The binder covers a largely helical surface of a tail assembly chaperone from Actinomycetaceae, where aliphatic and aromatic side chains lie among scattered polar and charged ones. It is a minibinder of 92 residues.

Target sequence: MTTPNQNTTVLTLATIRKDAPKPAEERTFIFRIAQGKEITFGDALRWTGERALRAKPLIDALTGDGVELGVNQAMKYWLSEEDYAELAAADMSAIDRLTLFKQVVSWATAGLSVGE

Starting binder sequence: DDDEDDEDDKEELEKLKKELEKMVNNPEGASDEEILKSMSRVIKFAKKNNLIDDSLLDFAFKVYLKIDSPQYKNIMLFLIYYVGAEIIEKKQ

Predicted starting complex, target first:
Amino acid sequence: MTTPNQNTTVLTLATIRKDAPKPAEERTFIFRIAQGKEITFGDALRWTGERALRAKPLIDALTGDGVELGVNQAMKYWLSEEDYAELAAADMSAIDRLTLFKQVVSWATAGLSVGE
Amino acid sequence: DDDEDDEDDKEELEKLKKELEKMVNNPEGASDEEILKSMSRVIKFAKKNNLIDDSLLDFAFKVYLKIDSPQYKNIMLFLIYYVGAEIIEKKQ
């Protein structure tokens, strides 16, 4: 019995818009923007202190447009420069980007909310 | 049935928030990871019961300020933006 490689999560743009299922216990999260174009979110829980988030998100601006800025800054920090450039160029609405981010965060924190 | 138990859910949310406040105010009693787990549970409960609002966002930010470890601080910030995204979607 061979087991497929399950340490990778793949999400398509169409699936984002339809509430994609949330895989658990994955080490990477892959978002497929288009055929042959994929970006990879790493497991932020394994980051060293050297990758501390440097962006100063506008927490006060969370009463306005600052959430979208903060989400984009978070994804920029989370992704490689090359992958973020692909995401930034993608034909995606602001809501699509927020939806992607929420799913990545849910994936990244799934082990933390395990009922203890 | 939609909002009839709203007071009970709000009371439970405040109870969960107070438990987390005790953890962050007792540095020898909880690690940053335990604080992050507790905040994740608070957010999960609030989302399930349609209680995510600006008050929860402010509370999450106050918890964020108490976390020292950079990687857990980053995760807390991601949770803050998760809550913010939920608020934006509710207003749309």

All structures and binding outcomes here are computed predictions, not measurements. Each mutant is made from, and compared with, the best binder so far, called the incumbent.

## Mutant 1

Do Y81I and Y82W, in the binder's fourth helix, affect binding?

Prediction: They seem to, weakening it greatly. In the incumbent, Y81 rests against target L62, G70, V71 and F101, and Y82 against target K102 and V105. The mutant cannot be placed reliably, so neither the branched isoleucine nor the bulkier tryptophan can be singled out.

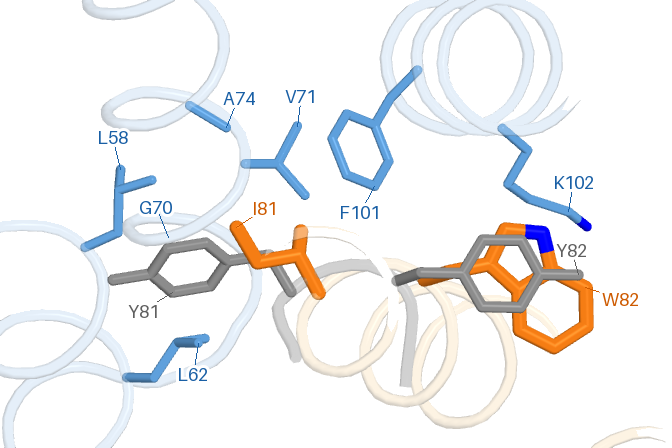
Y81I and Y82W near target L62, V71, F101 and K102, with old side chains gray, new ones orange and target residues blue. Only one of the repeated predictions is pictured each time, with dashes for its possible hydrogen bonds; the description keeps to bonds found in a majority of the models.

## Mutant 2

Do F78N and Y81F strengthen or weaken the complex?

Prediction: They weaken it sharply, leaving no dependable binding arrangement. Binder F78 normally sits among target W47, A74, W78 and F101. A small, polar asparagine probably suits this aromatic pocket poorly, although binder position 81 also loses its hydroxyl.

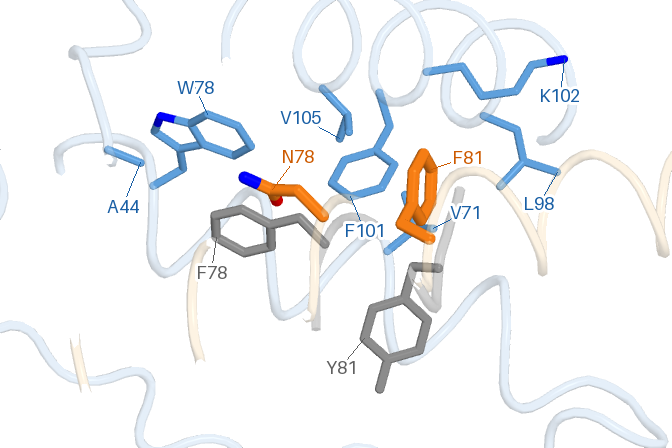
F78N and Y81F, overlaid on the incumbent's pose, near target V71, W78 and F101.

## Mutant 3

Does binding rise after Y81Q, Y82D and E89T?

Prediction: No, it falls steeply. Binder Q81 hydrogen-bonds to the backbone of target G70 but loses V71, while binder D82 keeps only target V105. Binder T89 meets target I95 and L98, and swaps the K102 salt bridge for a hydrogen bond. The new contacts apparently cannot replace the lost aromatic packing.

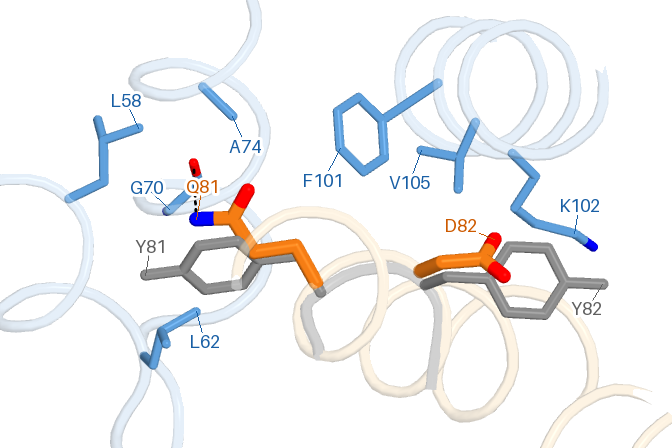
Y81Q and Y82D near target G70, F101, K102 and V105.

## Mutant 4

Is the mutant with I75Y and L79I better, worse or the same as the incumbent?

Prediction: Much worse, with no trustworthy placement. Binder I75 lies against target A44 and L45, while binder L79 only grazes target V105 and T109. Tyrosine may be too bulky, or isoleucine may suit the helix less well.

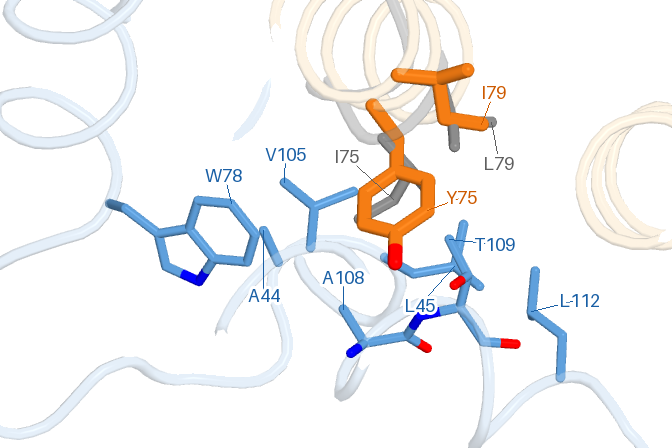
I75Y and L79I near target A44, L45, V105 and T109.

## Mutant 5

Do Y82L and E86Q favour binding or disfavour it?

Prediction: They strongly disfavour it, and the new contacts are uncertain. Binder Y82 and E86 both lean on target K102, with E86 forming a salt bridge. Removing ring and charge together plausibly loosens the hold on this lysine.

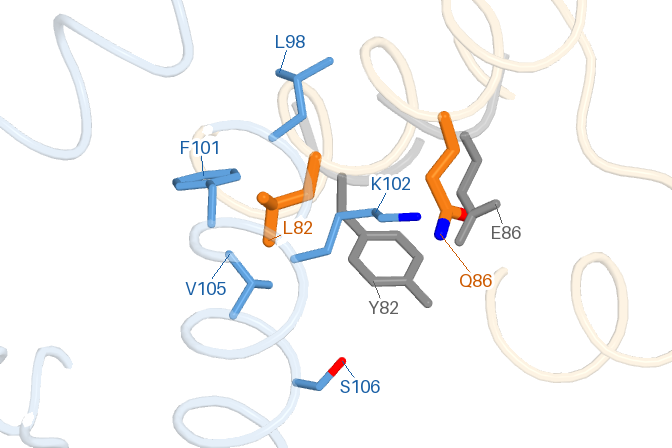
Y82L and E86Q, overlaid on the incumbent's pose, near target K102 and V105.

## Mutant 6

Do F61M and E89D affect binding?

Prediction: They don't appear to. Binder position 61, in the third helix, shifts from target I59 to L62, and binder L79 gains target T109. Binder D89 retains the salt bridge to target K102, suggesting that a shorter acid suffices. The starting design remains the incumbent.

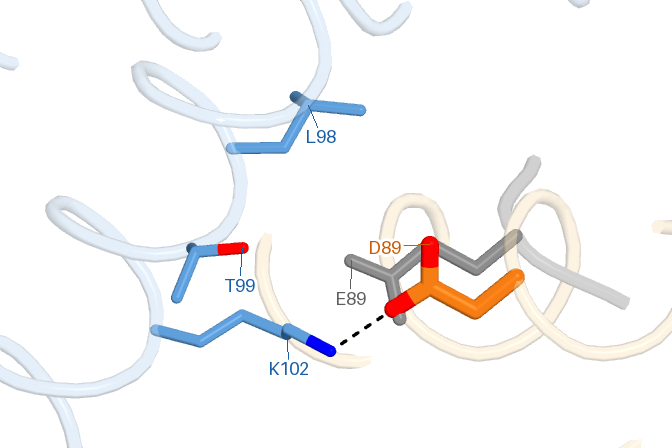
E89D near target L98, T99 and K102.

## Mutant 7

Do L36M and F78V strengthen or weaken the complex?

Prediction: They weaken it severely, and no reliable fit emerges. Valine is hydrophobic but probably too small for the aromatic pocket that binder F78 fills. Changing binder L36, which touches target L112, may also contribute.

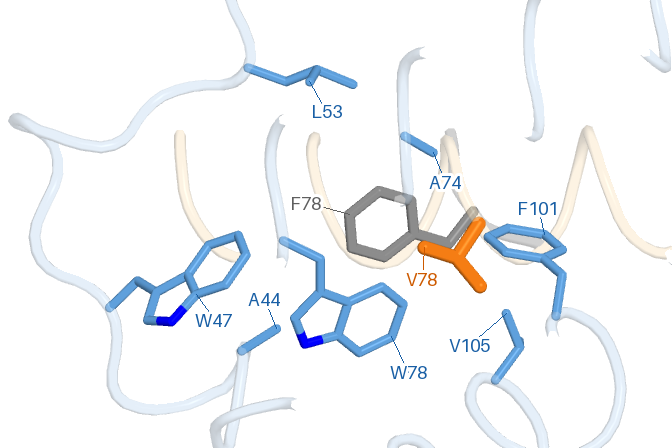
F78V, overlaid on the incumbent's pose, near target W47, W78 and F101.

## Mutant 8

Does binding rise after F61A, P70S and A85S?

Prediction: No, it drops sharply. In the incumbent, F61 meets target I59, P70 meets target G49 and A52, and A85 meets target L98 and K102. Each mutation reduces nonpolar character, a possible cause, but the mutant's placement is too uncertain to tell.

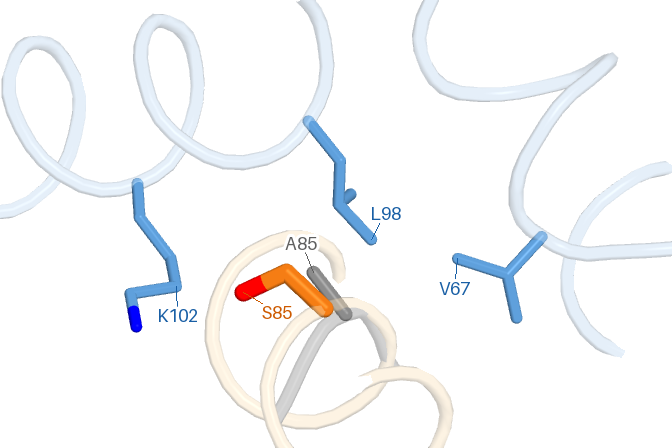
A85S near target V67, L98 and K102.

## Mutant 9

Is binding better, worse or the same with Y82K and E86Q?

Prediction: Far worse, without a settled arrangement. The binder loses a ring and an acid that contact target K102, and its new lysine may repel that residue.

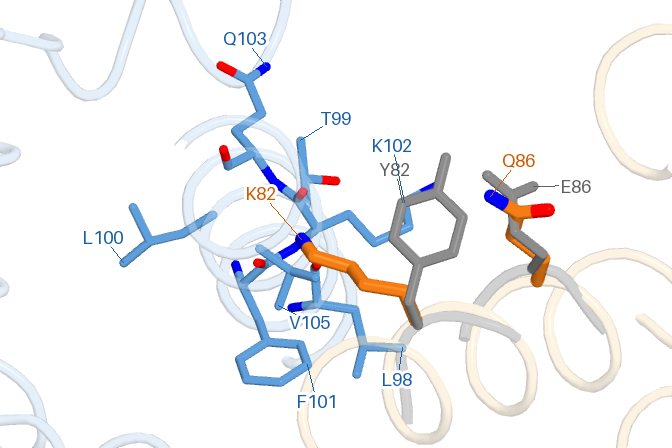
Y82K and E86Q, overlaid on the incumbent's pose, near target F101, K102 and V105.

## Mutant 10

Do K37Q, P70L and E86L favour binding or disfavour it?

Prediction: They disfavour it heavily. Binder L86 cannot form a salt bridge with target K102. The binder also gives up K37, beside target L112, and the rigid proline beside target G49 and A52. No dependable structure separates these effects.

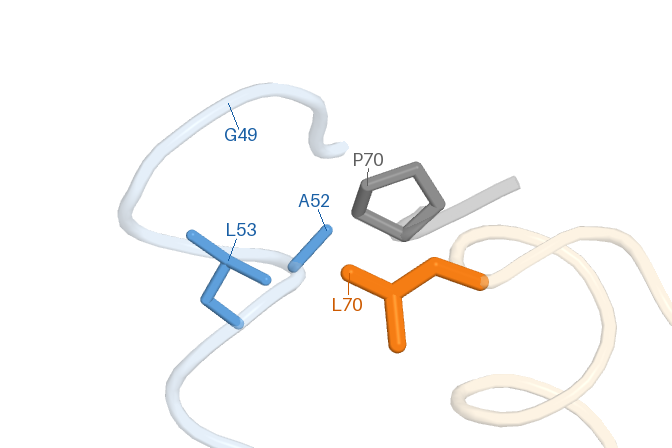
P70L near target G49, A52 and L53.

## Mutant 11

Do F61H, L79I and Y82N affect binding?

Prediction: They seem to, weakening it greatly and leaving the fit unresolved. More polar side chains replace those against target I59, K102 and V105, which may cost hydrophobic packing. Binder L79 has little contact to lose.

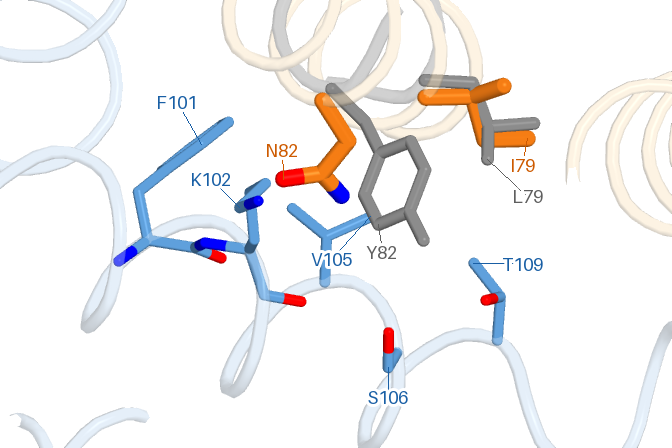
Y82N and L79I, overlaid on the incumbent's pose, near target K102, V105 and T109.

## Mutant 12

Do I75L and Y81L strengthen or weaken the complex?

Prediction: They strengthen it. Binder L81 keeps target L62, G70, V71 and F101, so this patch seems not to need a ring. Binder L75 retains target L45 but loses A44. Nearby, binder P70 gains target L53, while binder Q71 touches target A52 and binder N74 hydrogen-bonds to its backbone. The leucines may seat the helix better, and both are carried forward.

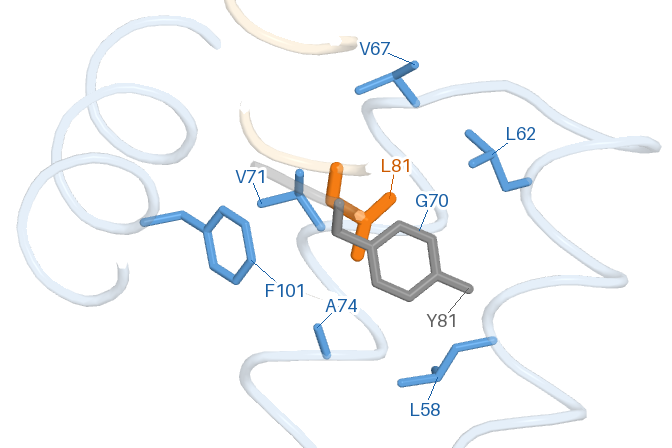
Y81L near target L62, G70, V71 and F101.

## Mutant 13

Does binding rise after P70G and Y72F?

Prediction: No, it falls. Binder G70 loses proline's contacts with target A52 and L53, and binder F72 only brushes target L45, where tyrosine rests. Binder N74 also loses its hydrogen bond. Flexible glycine may loosen the start of the helix, despite contacts gained elsewhere.

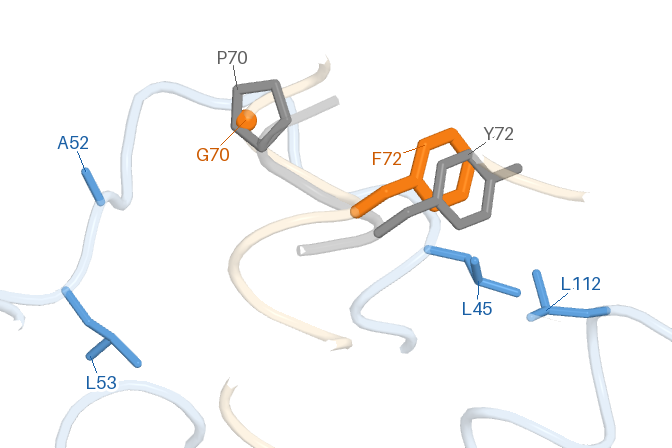
P70G and Y72F near target L45, A52 and L53.

## Mutant 14

Is the mutant with K37R and F78K better, worse or the same as the incumbent?

Prediction: Much worse, with no credible placement. Arginine preserves the charge of binder K37, which pairs with target E116 in the incumbent. The likelier problem is putting a charged lysine into the target's aromatic pocket.

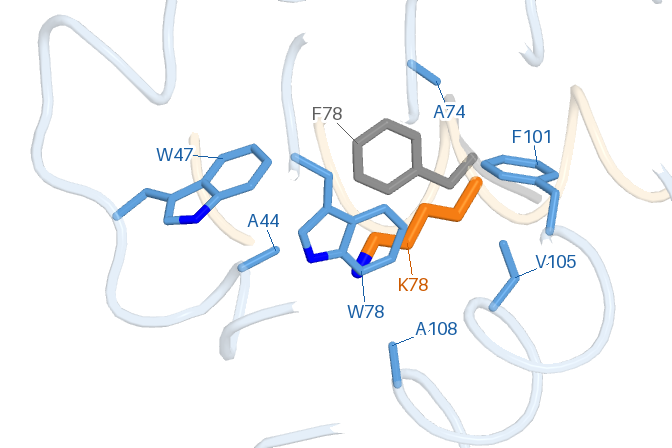
F78K, overlaid on the incumbent's pose, near target W47, W78 and F101.

## Mutant 15

Do S40V and N74L favour binding or disfavour it?

Prediction: They favour it. Binder position 74 trades its hydrogen bond for packing against target W47, A52, A55, I59 and Y77. In the second helix, binder V40 settles onto target T109, which serine hardly reaches. Either may help by burying nonpolar surface, and both join the incumbent.

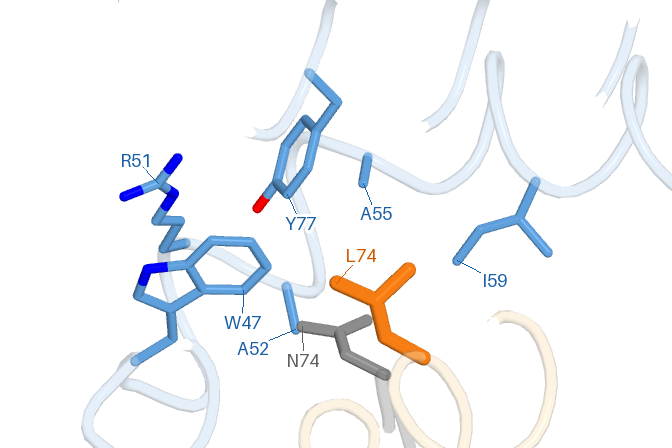
N74L near target W47, A52, A55, I59 and Y77.

## Mutant 16

Do E33L, R41S and E89I affect binding?

Prediction: They seem to, improving it. Binder position 89 gives up hydrogen bonds to target T99 and the K102 salt bridge to lie against target I95, L98 and T99. Binder S41 hydrogen-bonds to the backbone of target V114, while binder L33 skims target L112. Together these contacts apparently outweigh the losses, and all three mutations are kept.

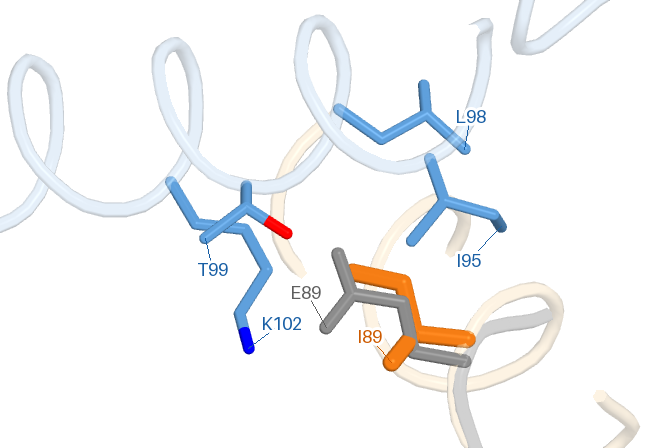
E89I near target I95, L98, T99 and K102.

## Mutant 17

Do L75E and Y82V strengthen or weaken the complex?

Prediction: They weaken it greatly, leaving its geometry uncertain. Glutamate probably suits nonpolar target A44 and L45 poorly, and valine may be too short to cover target K102 and V105.

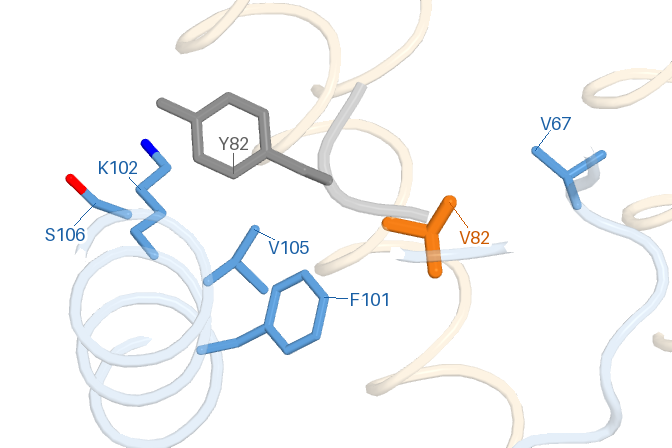
Y82V near target F101, K102 and V105.

## Mutant 18

Does binding rise after L75R, Y82D and I88L?

Prediction: No, it falls steeply. Binder R75 hydrogen-bonds to the backbone of target L45 but loses A44, and binder D82 scarcely reaches target K102 and V105. Binder L88 preserves contact with target V67 and L98, whereas binder L74 loses target W47 and A52. Reduced packing is the likely cost.

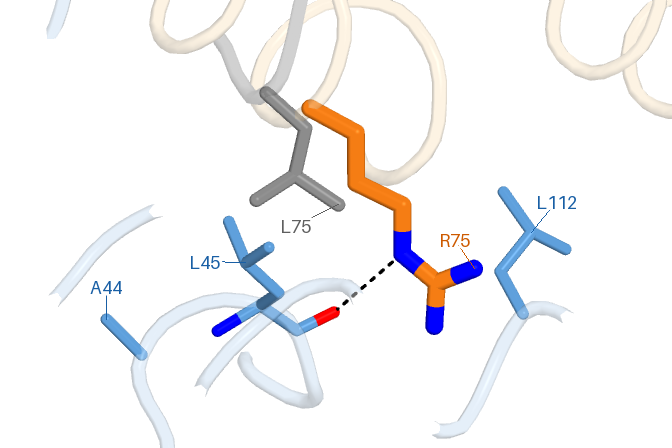
L75R near target A44, L45 and L112.

## What the target wants

The best design is mutant 16, which carries E33L, S40V, R41S, N74L, I75L, Y81L and E89I and is predicted to bind far better than the start.

Final binder sequence: DDDEDDEDDKEELEKLKKELEKMVNNPEGASDLEILKSMVSVIKFAKKNNLIDDSLLDFAFKVYLKIDSPQYKLLMLFLILYVGAEIIIKKQ

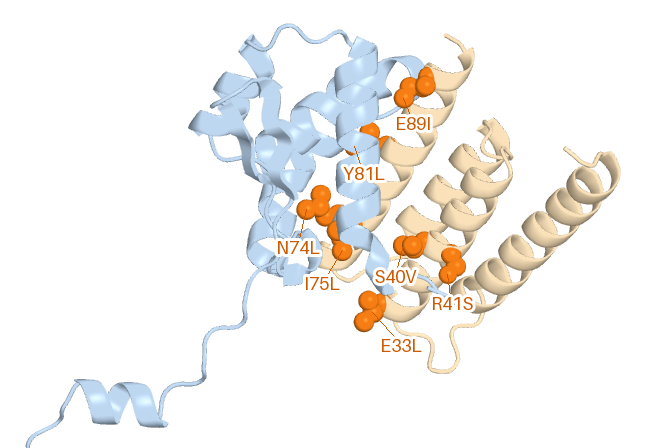
The final complex, with the target pale blue, the binder pale orange and mutated side chains as orange spheres.

The predictions favour a hydrophobic face along the binder's fourth helix, with F78 in the target's aromatic pocket and Y82 across target K102 and V105. Around them, the preferred binder has leucines at 74, 75 and 81, isoleucine at 89, proline at 70 and alanine at 85, with E86 pairing with target K102. On its second helix, V40 and S41 add packing and a hydrogen bond.

The predictions disfavour every mutant that replaces binder P70, F78, Y82 or E86, or puts a charge or tyrosine at 75. Because all the mutations come in combinations, these preferences for individual positions remain inferences.